The target is a bacterial 2-keto-4-pentenoate hydratase/2-oxohepta-3-ene-1,7-dioic acid hydratase (catechol pathway).

Target sequence: MRLANLDGRAALIFGDRALDVFEAGGFGPDPMDVLADWPAFSAWARSVTPAGSPYDPALVGPPVPRPRQVFAVALNYPPHAAEAGYEPPADPLVFTKFPTCIAGPDETVELPGDRVDWEAELVAVIGRGGHRIRSEQALSHVAGYTVGQDLSERRVQALGKPPQFSLAKSFPGFGPTGPHLVSELAADAEISCLLGDEVVQKASIADMIFGVPELVARLSAVCPLLPGDLIFTGTPAGVGNRRTPPRYLTADDVLTTRIDGLGELRTRFR

Starting minibinder: DRRRDILEFEIGYLEGLLASFEKQDRAYNRGDPDAIEEARDYSESPEEALNYFSNLIEKVRRFLAAKRAELAR

All structures and binding outcomes here come from computation, not measurement.

## Mutant 1: positions 17, 42 and 44

Problem: What happens when the binder swaps Leu17 to Lys in helix 1, Tyr42 to His in helix 2, and Glu44 to Phe in the following loop?

Solution: The mutant ranks higher and becomes the parent sequence, the base for further swaps. Leu17 rested against target Glu83, whereas Lys17 hydrogen-bonds to the target's Thr244 and Arg242 backbone. Phe44 meets target Lys161 and Pro162, where Glu44 had no lasting partner, and position 42 stays marginal. Either the new bonds or the new packing could explain the gain.

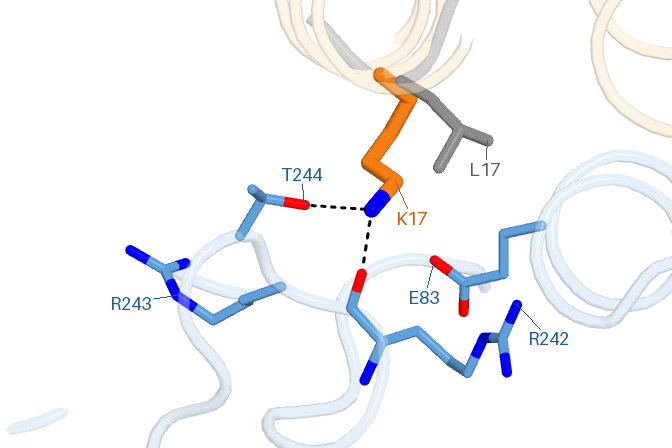
Leu17 (gray) to Lys (orange), with target Glu83, Arg242 and Thr244 (blue). In every panel, a dashed line is a polar contact in that particular model; the text follows the consensus of the predictions, so the two can differ.

## Mutant 2: positions 9, 10 and 43

Problem: How does the binder fare with Phe9 to Val and Glu10 to Gln in helix 1, plus Ser43 to Arg in the loop?

Solution: The calculation strongly disfavors it and finds no reliable bound arrangement. In the parent, Phe9 lies along target strand residues Val199 to Lys202, which valine may be too small to cover.

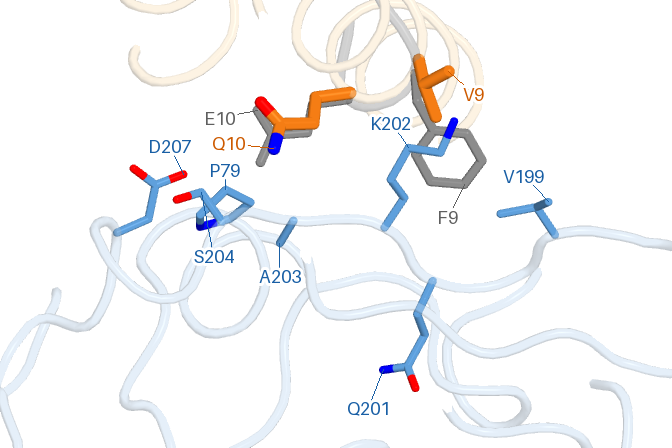
Phe9 to Val and Glu10 to Gln, overlaid on the parent's pose near target Val199, Lys202 and Asp207.

## Mutant 3: positions 33 and 63

Problem: What about swapping the binder's Pro33 to Gln in helix 2 and Phe63 to Glu in helix 3?

Solution: This pair is predicted to strengthen binding and is carried forward. Phe63 touched target Pro78, while Glu63 also reaches Pro79 and Ala82. Position 33 has no stable contact either way, though removing a proline might steady its helix.

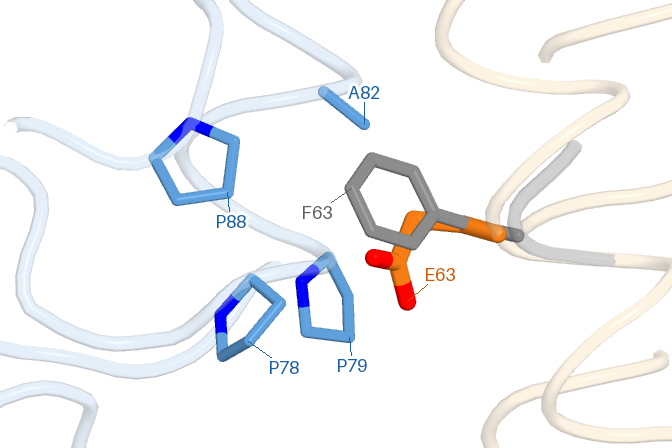
Phe63 to Glu, with target Pro78, Pro79 and Ala82.

## Mutant 4: positions 9 and 62

Problem: How does the binder take Phe9 to Val alongside Arg62 to Pro in helix 3?

Solution: It ranks far lower, with no convincing placement on the target. Arg62 formed a salt bridge with target Glu87; proline cannot, and tends to break helices. Losing the Phe9 ring may also contribute.

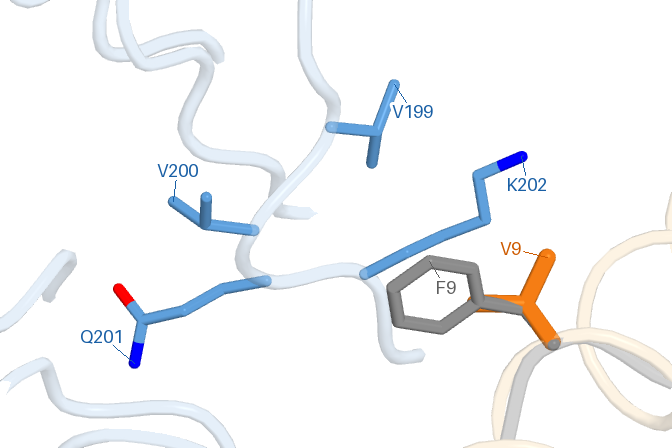
Phe9 to Val, overlaid on the parent's pose beside target Val199 to Lys202.

## Mutant 5: positions 9 and 59

Problem: What follows from swapping the binder's Phe9 to Leu and, in helix 3, Lys59 to Phe?

Solution: Predicted binding weakens sharply, and the complex becomes uncertain. Leucine is hydrophobic but lacks the flat ring that lay on the target strand, and Phe59 cannot keep lysine's salt bridge to target Glu87. Either could be responsible.

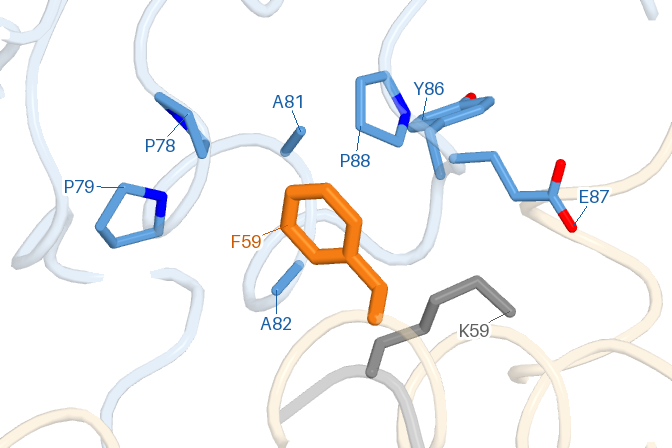
Lys59 to Phe, with target Ala82, Tyr86 and Glu87.

## Mutant 6: positions 5 and 67

Problem: Where do Asp5 to Glu in helix 1 and Lys67 to Thr in helix 3 leave the binder?

Solution: It ranks lower. Asp5 formed a salt bridge with target Lys202, which Glu5 only grazes. Thr67 gives up lysine's salt bridge to target Asp207 and its contact with Pro79. Lost charge pairing is a plausible cause.

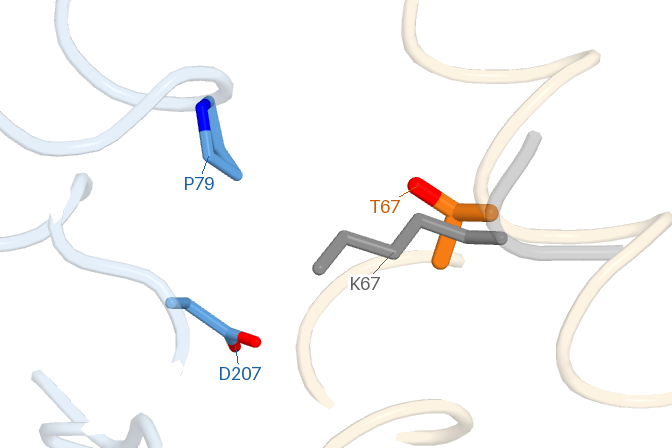
Lys67 to Thr, with target Pro79 and Asp207.

## Mutant 7: positions 10 and 60

Problem: What is the effect of the binder swaps Glu10 to Val and, in helix 3, Val60 to Tyr?

Solution: They are heavily disfavored, leaving no trustworthy binding mode. Val10 removes a negative charge near target Asp207, but offers that residue no polar partner. Val60 sat against target Ala82, where tyrosine may be too bulky.

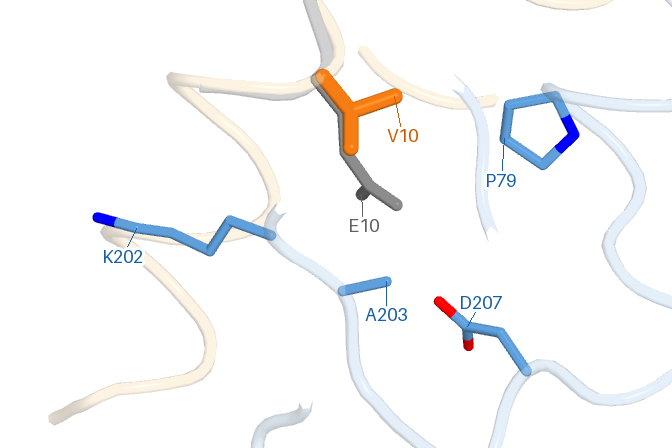
Glu10 to Val, overlaid on the parent's pose near target Pro79 and Asp207.

## Mutant 8: positions 13 and 43

Problem: How do Tyr13 to Thr in helix 1 and Ser43 to Asp affect the binder?

Solution: Its rank falls steeply, and it cannot be placed with confidence. Tyr13 hydrogen-bonded to target Glu83 and lay against Ala237 and Gly238, probably beyond threonine's reach. Ser43 bonded to target Lys161 through backbone, so that swap is harder to interpret.

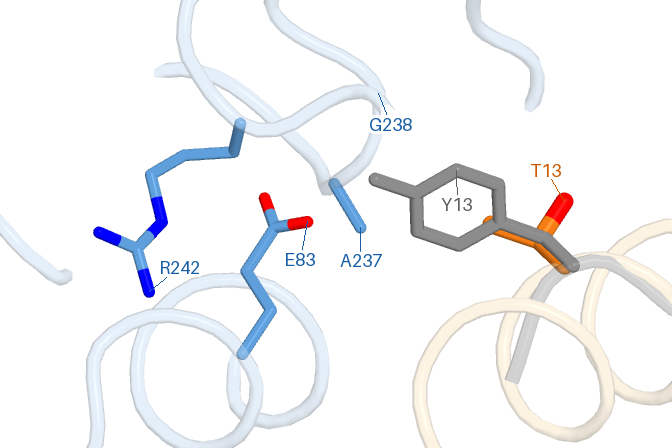
Tyr13 to Thr, overlaid on the parent's pose with target Glu83, Ala237 and Gly238.

## Mutant 9: positions 59 and 67

Problem: What if the binder swaps Lys59 to Glu and Lys67 to Phe?

Solution: Binding is predicted to weaken greatly. Glu59 keeps its packing but puts a negative charge beside target Glu87, which loses its salt bridges to binder positions 59 and 62. Phe67 still touches target Pro79 but cannot pair with Asp207. Electrostatics probably explains the drop.

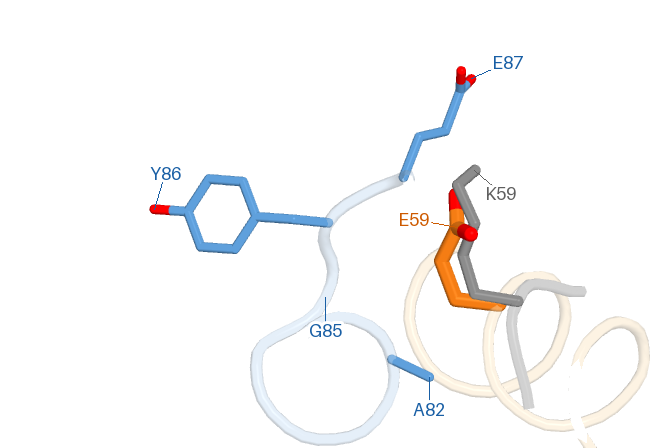
Lys59 to Glu, with target Ala82, Tyr86 and Glu87.

## Mutant 10: positions 55 and 59

Problem: How do Asn55 to Arg and Lys59 to Ile, both in binder helix 3, compare with the parent?

Solution: The calculation favors them, and both join the parent sequence. Arg55 keeps asparagine's hydrogen bond to the target's Gly85 backbone. Ile59 loses the salt bridge to target Glu87 but still covers Ala82, Gly85 and Tyr86, suggesting that this position can do without a positive charge.

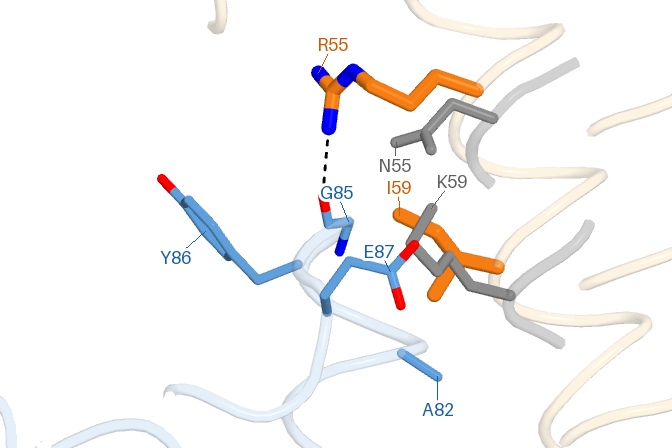
Asn55 to Arg and Lys59 to Ile, with target Ala82 and Gly85 to Glu87.

## Mutant 11: positions 56 and 59

Problem: In the same helix, what comes of Leu56 to Ala and Ile59 to Tyr?

Solution: The mutant ranks higher and takes over as the parent sequence. Ala56 largely withdraws from target Gly85, while Tyr59 extends isoleucine's packing to target Glu87. Elsewhere, binder Lys17 and Phe21 settle against target Glu83, and binder His42 gains a backbone hydrogen bond with target Tyr86, although Lys17 lets go of target Thr244. Shrinking one side chain while enlarging its neighbor may seat the binder better.

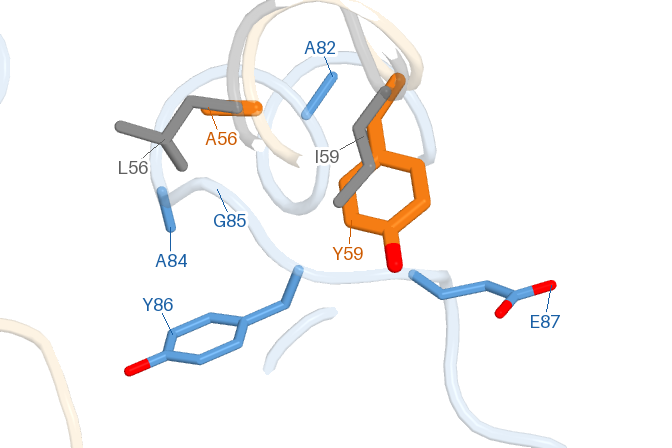
Leu56 to Ala and Ile59 to Tyr, with target Ala82 and Ala84 to Glu87.

## Mutant 12: positions 6, 9 and 63

Problem: How does the binder respond to Ile6 to Leu in helix 1, Phe9 to Ser and Glu63 to Asp?

Solution: It ranks much lower, and no dependable complex emerges. Ile6 and Phe9 together covered target Val199 to Ser204, so reshaping one and shrinking the other may undo that patch. The shorter Asp63 might also miss target Pro78 and Pro79.

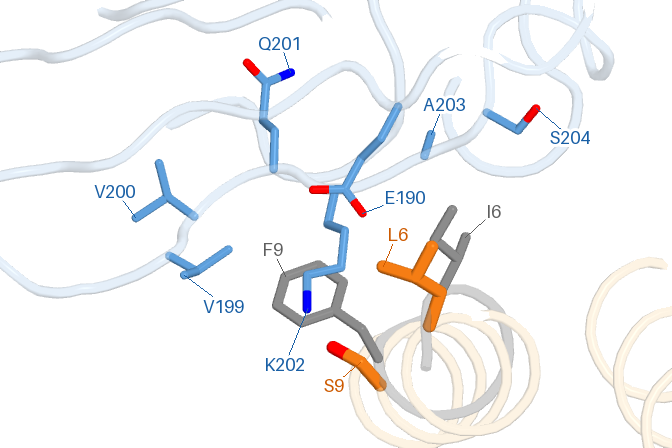
Ile6 to Leu and Phe9 to Ser, overlaid on the parent's pose with target Glu190 and Val199 to Ser204.

## Mutant 13: positions 13, 43 and 63

Problem: What do Tyr13 to Leu, Ser43 to Gln and Glu63 to Phe do for the binder?

Solution: Together they are disfavored. Leu13 retains target Ala237 but loses Gly238 and the hydrogen bond to Glu83. Gln43 adds a bond to the target's Ala158 backbone and Phe63 adds contact with target Ala82, so the missing tyrosine is a likely, though unproven, cause.

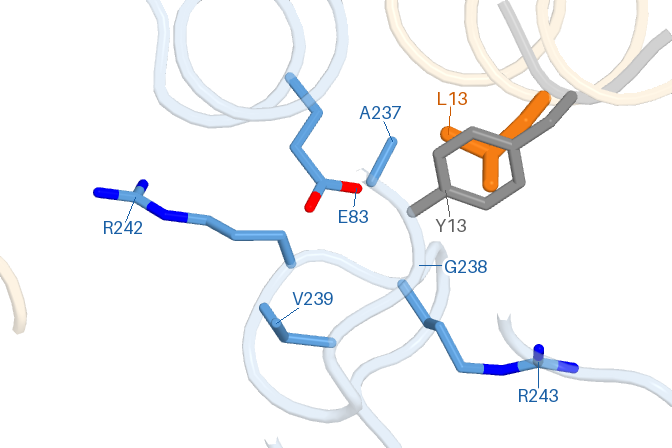
Tyr13 to Leu, with target Glu83, Ala237 and Gly238.

## Mutant 14: positions 9 and 10

Problem: Where does the binder land with Phe9 to Tyr and Glu10 to Gln?

Solution: Predicted binding is essentially unchanged, and the parent sequence stays. Tyr9 trades some packing for hydrogen bonds to the target's Val199 and Val200 backbone. Gln10 replaces a like-charge encounter with a hydrogen bond to target Asp207, but binder Arg3 loses its salt bridge there. Gains and losses may cancel.

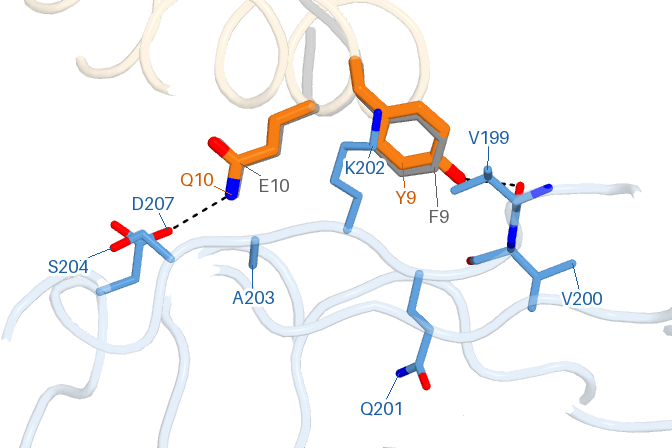
Phe9 to Tyr and Glu10 to Gln, with target Val199, Val200 and Asp207.

## Mutant 15: positions 9 and 59

Problem: What happens when the binder combines Phe9 to Tyr with Tyr59 to Ile?

Solution: This mutant ranks lower. Tyr9 makes the same contacts as in mutant 14, while Ile59 loses touch with target Gly85. That points to the smaller side chain at 59, unless Gln10 was previously masking a cost of Tyr9.

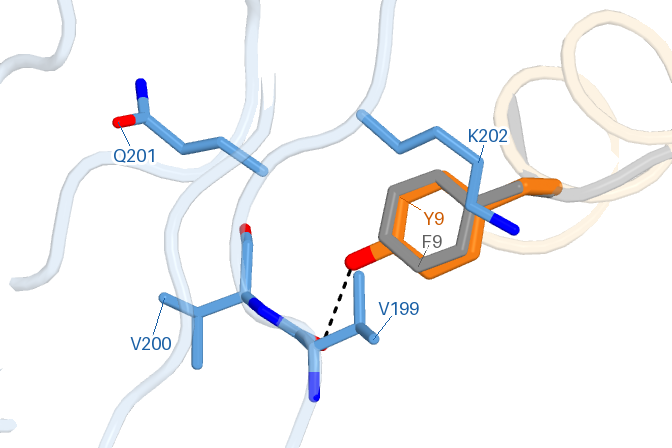
Phe9 to Tyr, with target Val199 to Lys202.

## What the predictions favor

Mutant 11 is the best design and ranks far above the start. It carries Lys17, Gln33, His42, Phe44, Arg55, Ala56, Tyr59 and Glu63, and its interface is confidently predicted.

Final sequence: DRRRDILEFEIGYLEGKLASFEKQDRAYNRGDQDAIEEARDHSFSPEEALNYFSRAIEYVRRELAAKRAELAR

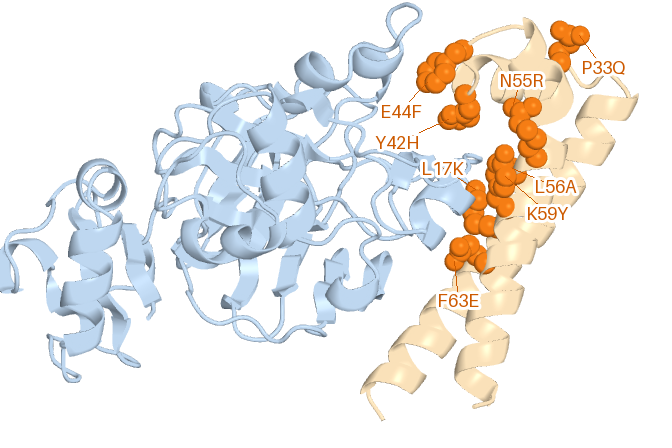
The final complex, with the target pale blue, the binder pale orange and side chains changed from the start as orange spheres.

Because the swaps came in groups, preferences at single positions are inferences. In binder helix 1, the predictions favor hydrophobic Ile6 and an aromatic ring at 9 against the target's Val199 to Ser204 strand. They also favor Tyr13 reaching target Glu83, and a hydrogen-bond donor at 17 for the target's Arg242 backbone. The binder's loop offers backbone bonding to target Lys161 and a ring, Phe44, against target Pro163.

In helix 3, the favored combination is a small residue at 56, tyrosine at 59 over target Ala82 and Gly85 to Glu87, and compact Val60. Binder Glu63 sits by target Pro78 and Pro79, and binder Lys67 supplies a positive charge for target Asp207.

The changes to avoid are those seen in disfavored binders: non-aromatic residues at 9 or 13, a negative charge at 59, bulk at 60, proline within helix 3, and loss of the positive charge at 67.